The target was a metal-dependent phosphohydrolase from Cytophagales, possibly a single domain of a larger protein. Its sequence was: MELIPACQYILDELTRNLSPQLTYHCVQHTLDVVAQSARLAAAEGITDPTESAILQTAAYYHDAGFIRTYDEHEEEGCRMAQAILPGFGYSQAQIEAVCKLIRVTKIPQSPESLAEQIICDADLDYLGRDDYPVISQTLYTEWIAYKKLPDPARWLPVQVSFLGNHRYFTQTNQLLREPVKQQALEKIKALLAI

The site combined helical surface with neighboring loops, and the binder was a nanobody of 122 residues. The starting sequence was: QVQLQESGGGLVQPGGSLTLSCAASGYDIFLNIVGWFRQAPGKENEGVAAIVVVFDSKTYADSVKGRFTISRDNAKDTVYLRMNSLKPEDTAIYYCASGGIFSVRRGEMDYWGQGTQVTVSS

Predicted complex (target, then binder):
Amino acid sequence: MELIPACQYILDELTRNLSPQLTYHCVQHTLDVVAQSARLAAAEGITDPTESAILQTAAYYHDAGFIRTYDEHEEEGCRMAQAILPGFGYSQAQIEAVCKLIRVTKIPQSPESLAEQIICDADLDYLGRDDYPVISQTLYTEWIAYKKLPDPARWLPVQVSFLGNHRYFTQTNQLLREPVKQQALEKIKALLAI
Amino acid sequence: QVQLQESGGGLVQPGGSLTLSCAASGYDIFLNIVGWFRQAPGKENEGVAAIVVVFDSKTYADSVKGRFTISRDNAKDTVYLRMNSLKPEDTAIYYCASGGIFSVRRGEMDYWGQGTQVTVSS
């Protein structure tokens, strides 16, 4: 398993081939999920080198499908991982483990293993951070460009629904991120009451 | 008051097709998940398909993948389940259910329809 070359390969592909209209599903989002997956893995006690490498690979590849498709990007990401990772010495079992982690990021998230919980929390880590308003605006801009939001007046209600129904899975993010997420939710509810 | 009403069930031959509808009233499905569940006689309730409407995010049970399609009407609070290549084992009461956008399991659904019978027999 040639981890560093495999991850650099997809990072280069994302940089070259992602549409500039993907203001949220950009290279910076992938790098954020990689960083947050590593933070959560350490805090949650993932020590096995193979498990760590599979998680890191999945974080790099989880949005690779956006190179080709908006809809069903998780399955396209898995197709790309299956095509690319054998050339970097990944076994079929390792590629299947990567793909399980990619697929579990699909909304609604229903992770079972600790590694699945970690990548799901990492993918939505920003919901509980001070940069939520900046990052959420990039998603709004992207949804306007891809016609995912039928009416701009629905943006605040979408945020309330998403923040209100989402819960972090890891103990780490329940402690560190959930309180800040609840503060963001209350601010947006106050804006709707106007 | 929230109501979910299923329709479109019936008797069909193996290999046939049916389309089920789930009409919502008193409830904006755009911000929610809508799921189809089924229960065959003497069996447990199982998830069939679901859509997170705002994301158009669709999930299917392995037993129906490639044969069933969940969709929604953009102008209505209605979700559809198109069932192709029907088999005798698809015979069940089909229920529409809805909950918050992260609801996945039967126990997480807030609202349920009354069900519609689908029977696949020669």

Residues are numbered sequentially along each chain, not by an antibody convention. All structures and binding effects described here were computed rather than observed.

The target's helices contributed Trp143, Arg154, Pro157, Val158, Ser161, Phe162 and Asn165 to the site, while its loops supplied Asp71, the stretch from Lys106 to Ser110, and Pro150, among others. All three of the binder's complementarity-determining regions (CDRs) reached this surface. Each mutant was built on, and compared with, the best design so far, called the incumbent.

The first change was Ile101Lys, in the binder's CDR3, and its predicted effect was a looser hold on the target. Ile101 had packed against the target's Ser161 and Phe162, whereas the lysine mutant could not be placed reliably. A flexible, charged side chain was probably a poor substitute for compact hydrocarbon beside an aromatic ring. The starting design remained the incumbent.

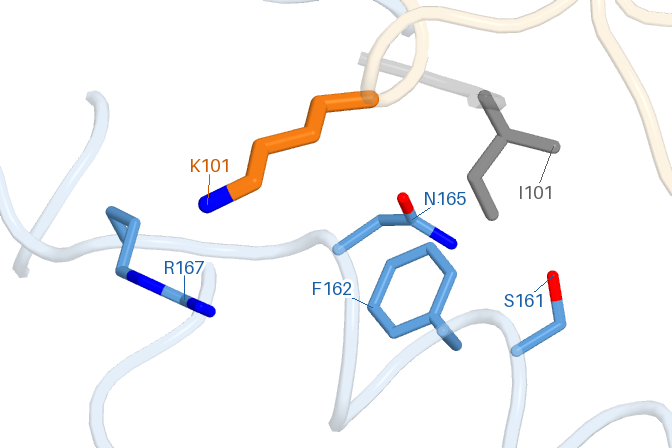
Ile101Lys laid onto the earlier pose near the target's Ser161, Phe162, Asn165 and Arg167, with the old side chain gray, the new one orange and target residues blue. These views use one predicted model apiece and draw its polar contacts as dashes; only those that persist from model to model count as bonds in the text.

The Ile33Arg mutant, altered in CDR1, was expected to bind more avidly than the incumbent. Both side chains packed on the target's Pro108, and the binder's Val52 lost its own contact with that proline. Arginine can lay its aliphatic stem against a ring while leaving its charge in water, but no new interaction appeared to explain the gain. Arg33 was carried forward.

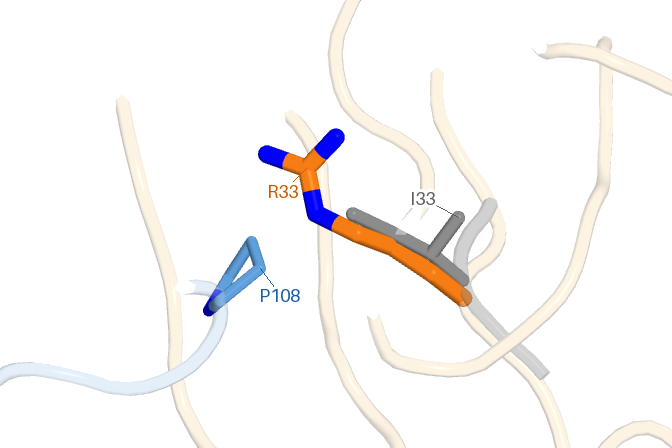
Ile33Arg beside the target's Pro108.

Ser57Ala, within CDR2, strongly disfavored binding in the prediction. Ser57 had formed a hydrogen bond to the backbone of the target's Ile107. Alanine, lacking the hydroxyl, only grazed Lys106 and Ile107. Although the binder's Val52 regained Pro108, this apparently could not replace a well-placed polar bond. Serine was kept.

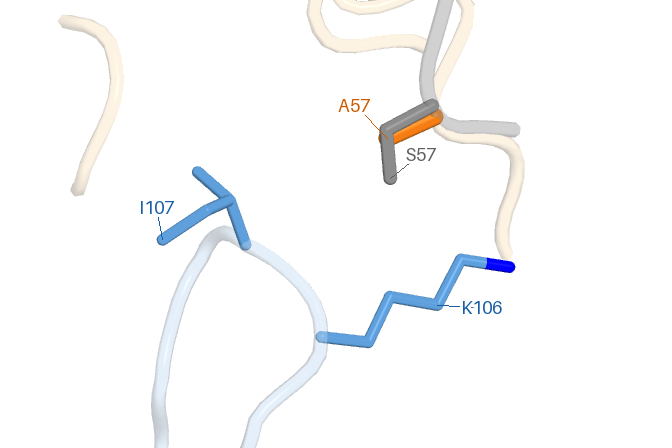
Ser57Ala beside the target's Lys106 and Ile107.

With Val54Ala, also in CDR2, predicted affinity improved over the incumbent. Valine had packed on the target's Trp143 and Val158, while alanine touched only Trp143. Elsewhere, the binder's Phe55 lost contact with the target's Ile107, and its Phe102 with Leu124. Lost contacts do not explain an improvement, but the smaller side chain may have let the loop sit more comfortably against the bulky tryptophan. This mutant became the incumbent.

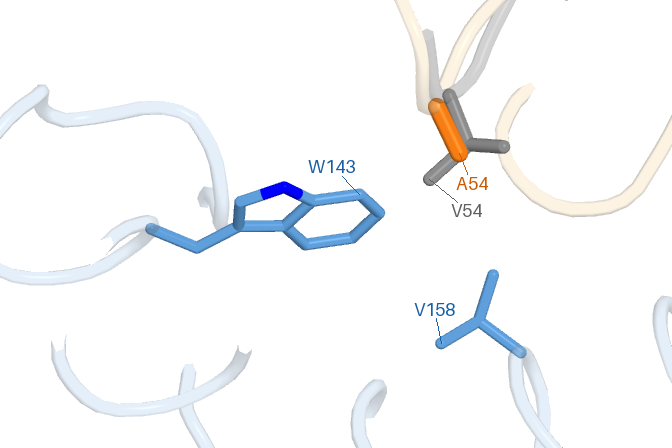
Val54Ala beside the target's Trp143 and Val158.

At the same position, Ala54Leu greatly weakened computed binding. Leucine reached both Trp143 and Val158 on the target, and the contacts that the binder's Phe55 and Phe102 had just lost were restored. However, the binder's Val52 came away from the target's Ile107, and Phe102 from Pro108. Taken with the valine result, this suggested that extra bulk at position 54 shifted the binder on the site, so that touching more of the target locally did not mean fitting it better. Ala54 stayed.

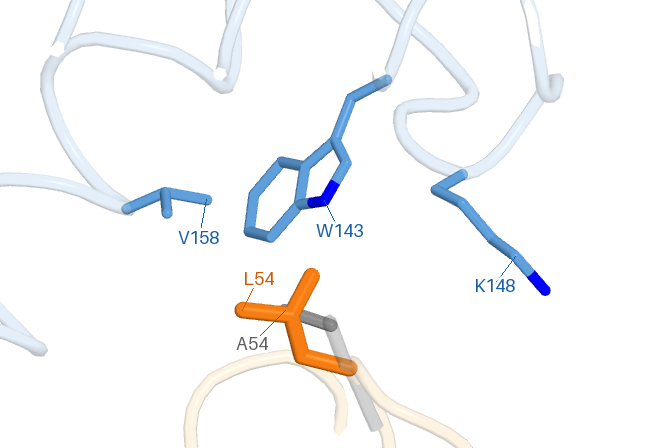
Ala54Leu among the target's Trp143, Lys148 and Val158.

The next change was Ile101Thr, and the modelled hold on the target became much looser. Threonine is branched like isoleucine but shorter and polar. It gave up the packing on the target's Ser161 and Phe162 and merely brushed Asn165. The binder's Ala54 also lost Trp143, and its Phe102 lost Ile107 and Pro108. New packing by the binder's Val52 and Phe55, and a salt bridge from its Asp56 to the target's Lys148, did not compensate. The change was discarded.

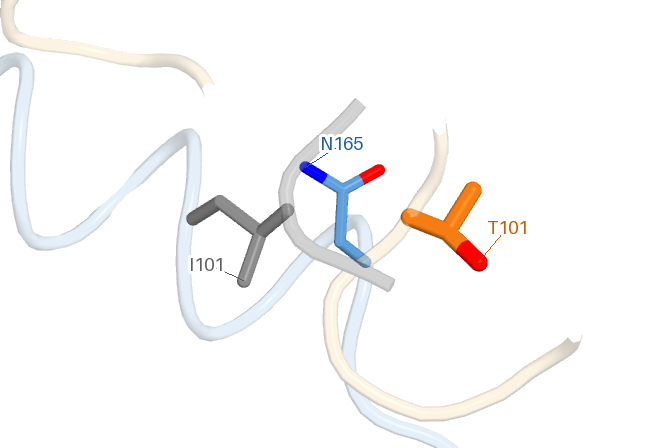
Ile101Thr near the target's Asn165, with the old binder laid onto the new pose.

The Ile101Ser mutant was predicted to bind far less avidly than the incumbent. Serine likewise left the target's Ser161 and Phe162 and made only glancing contact with Asn165. The Asp56 salt bridge reappeared, and on the target's Pro108 the binder's Val52 gained a contact while Val104 lost one. Lysine, threonine and serine together implied that position 101 needed a substantial nonpolar side chain, so isoleucine was retained.

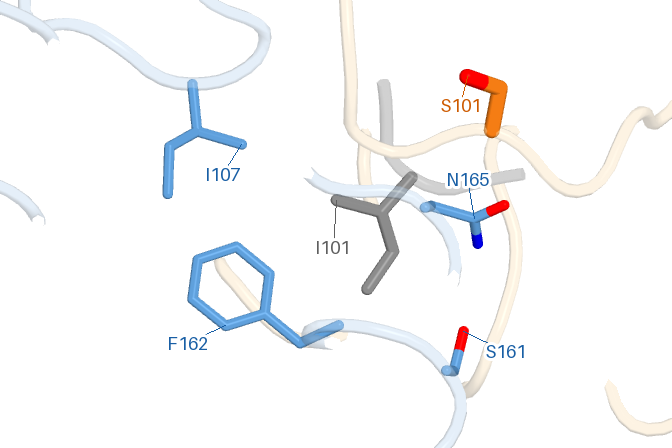
Ile101Ser with the target's Ile107, Ser161, Phe162 and Asn165.

Ser57Thr, in CDR2, was computed to disfavor binding heavily. Threonine kept a hydroxyl, yet it packed on the target's Lys106 instead of bonding to the Ile107 backbone, and renewed contact between the binder's Phe55 and Ile107 did not offset this. The added methyl group may have prevented the required geometry. Since alanine had lost the same bond, the position appeared to need both a hydroxyl and small size. Ser57 remained.

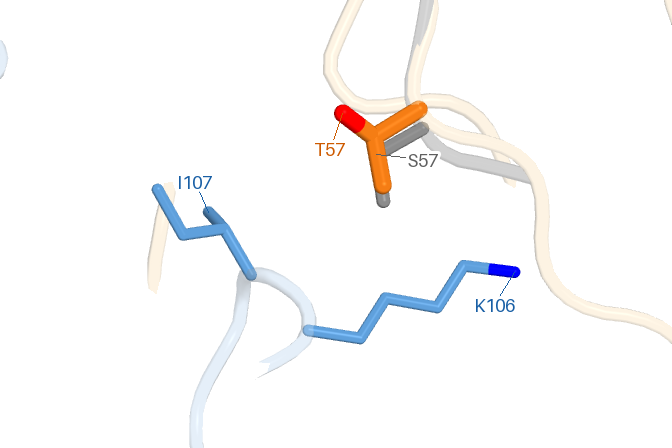
Ser57Thr beside the target's Lys106 and Ile107.

With Thr59Tyr, further along CDR2, predicted affinity fell far below that of the incumbent. Thr59 had only skimmed the target's Lys106, and tyrosine found no stable partner on the target, while the binder's Val52 regained Pro108. These small differences did not account for so large a loss. The incumbent was unchanged.

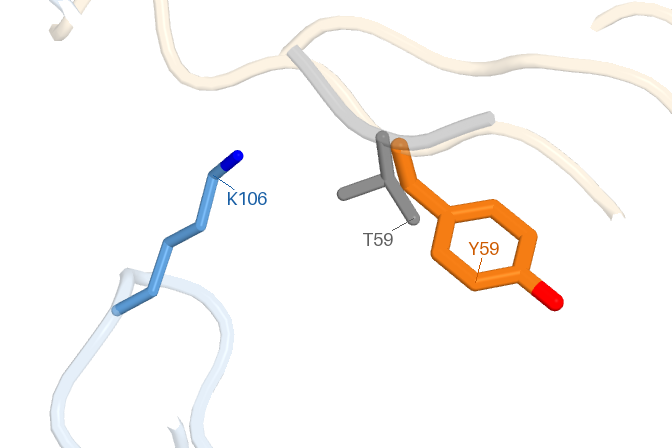
Thr59Tyr near the target's Lys106.

Asp28Gly, in the binder's CDR1, severely weakened predicted binding. Asp28 had formed a salt bridge with the target's Arg154, and the mutant had no dependable bound arrangement. Glycine removes the carboxylate and also makes a loop more flexible, and either effect could have contributed. Aspartate was kept.

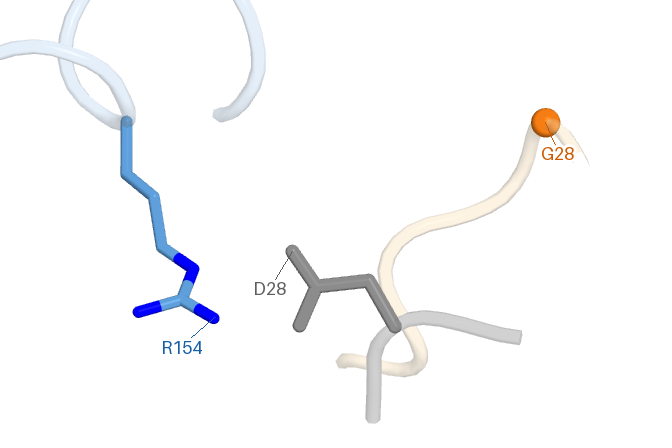
Asp28Gly laid onto the earlier pose beside the target's Arg154.

The change Ala54Asp gave a much looser predicted hold on the target. Alanine had rested on the target's Trp143, but with aspartate the binding mode became uncertain. A carboxylate is costly to strip of water, and the nonpolar surface of Trp143 and Val158 probably offered little in return. Alanine, the smallest residue tried here and a nonpolar one, was retained.

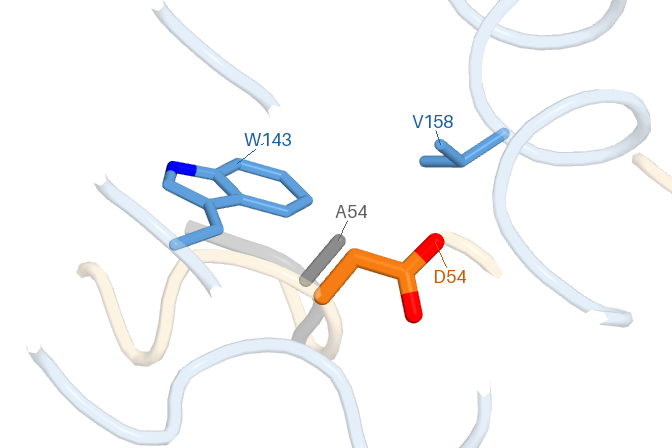
Ala54Asp laid onto the earlier pose beside the target's Trp143 and Val158.

The Asp28Asn + Phe30Leu + Arg33Lys + Ile101Met mutant was expected to bind far less avidly than the incumbent. No reliable complex emerged. In the incumbent, Asp28 had paired with the target's Arg154, Phe30 had packed on Leu149, Pro150, Arg154 and Val158, Arg33 had lain on Pro108, and Ile101 had met Ser161 and Phe162. Each replacement looked conservative, but together they removed a charge and an aromatic ring and reshaped other packing side chains. The loss could not be assigned to any one of them, and none was adopted.

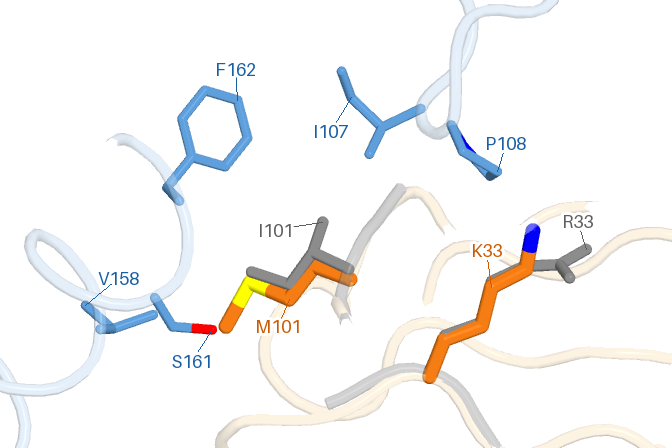
The Ile101Met and Arg33Lys changes laid onto the earlier pose, with the target's Ile107, Pro108, Val158, Ser161 and Phe162.

Phe55Val, within CDR2, strongly disfavored binding in the model. The binder's phenylalanine had spanned the target's Trp143 and Phe162, whereas valine reached only Trp143. Hydrophobicity alone was evidently insufficient, and the length and flat face of the ring probably mattered for bridging these aromatic residues. Phe55 stayed.

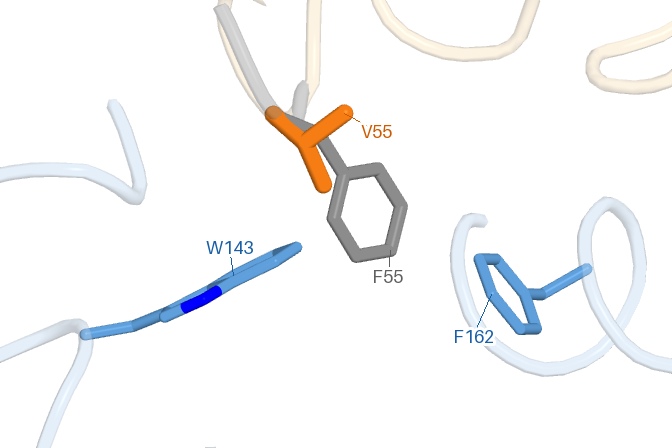
Phe55Val with the target's Trp143 and Phe162.

With Val52Ile + Lys58Leu + Gly100Ala + Phe102Val, spread over CDR2 and CDR3, computed affinity was greatly diminished. The mutant could not be positioned with confidence. Previously, Val52 had packed on the target's Ile107, Lys58 had made a backbone hydrogen bond with Lys106, and Gly100 had lightly touched Asn165. Phe102 had lain against Ile107, Pro108, Phe162, Asn165 and His166. Shrinking so well connected a ring was a plausible cause, but it was not tested alone. All four changes were discarded.

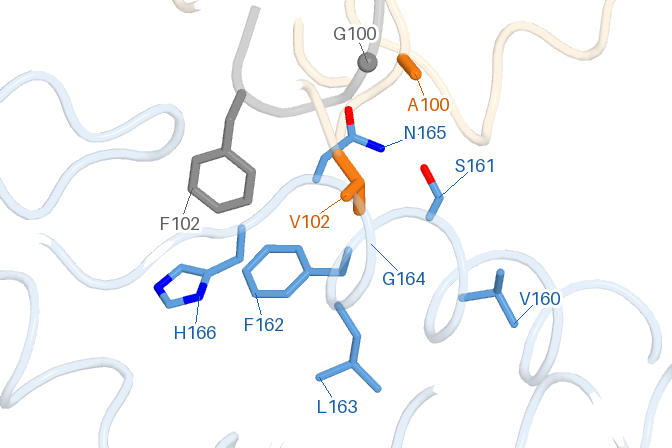
The Phe102Val and Gly100Ala changes laid onto the earlier pose along the target's Val160 to His166.

Leu31Tyr + Asp56Asn + Ser103Ala + Val104Ile, involving all three CDRs, strengthened predicted binding. Tyr31 preserved leucine's packing on the target's Pro157 and Val158 and its backbone hydrogen bond to Ser161, while also reaching Arg154. Asp56 had sat close to the like-charged Asp71 of the target, and neutral Asn56 formed a hydrogen bond with it instead. Ile104 kept valine's contact with Pro108 and extended to Ser110. Neither serine nor alanine at position 103 engaged the target steadily. Relief of repulsion and broader packing could both have helped, though their shares were not separated. All four changes were carried forward.

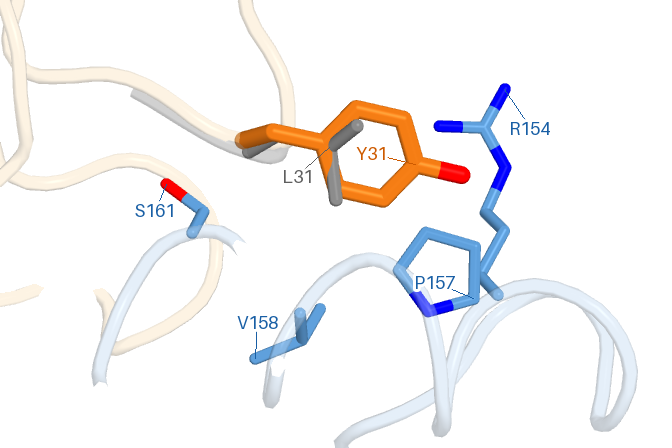
Leu31Tyr among the target's Arg154, Pro157, Val158 and Ser161.

This mutant was the best design overall. It differed from the start by Leu31Tyr + Ile33Arg + Val54Ala + Asp56Asn + Ser103Ala + Val104Ile, had a confidently modelled interface, and was predicted to bind far better than the starting nanobody. Its sequence was: QVQLQESGGGLVQPGGSLTLSCAASGYDIFYNRVGWFRQAPGKENEGVAAIVVAFNSKTYADSVKGRFTISRDNAKDTVYLRMNSLKPEDTAIYYCASGGIFAIRRGEMDYWGQGTQVTVSS

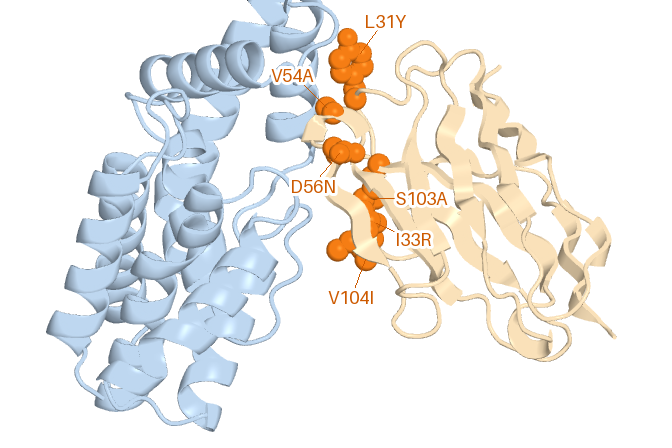
The final complex, with the target pale blue, the binder pale orange and the side chains that differ from the start as orange spheres.

For this target, the predictions favored a nonpolar center flanked by precise polar contacts. In the center, they favored the binder's Phe55 spanning the target's Trp143 and Phe162, Ile101 against Ser161 and Phe162, and a small nonpolar residue at position 54 beside Trp143. The binder's Phe30 and Phe102 also packed broadly, although neither was changed alone. Around this core, the predictions favored the binder's Asp28 paired with the target's Arg154, Ser57 bonded to the Ile107 backbone, and Arg33 over Pro108. Tyr31, Asn56 and Ile104 were supported only as a group, together with Ala103. The changes to avoid were polar or charged residues at 101, bulk or a negative charge at 54, loss of the ring at 55, glycine at 28, tyrosine at 59, and even modest departures from serine at 57.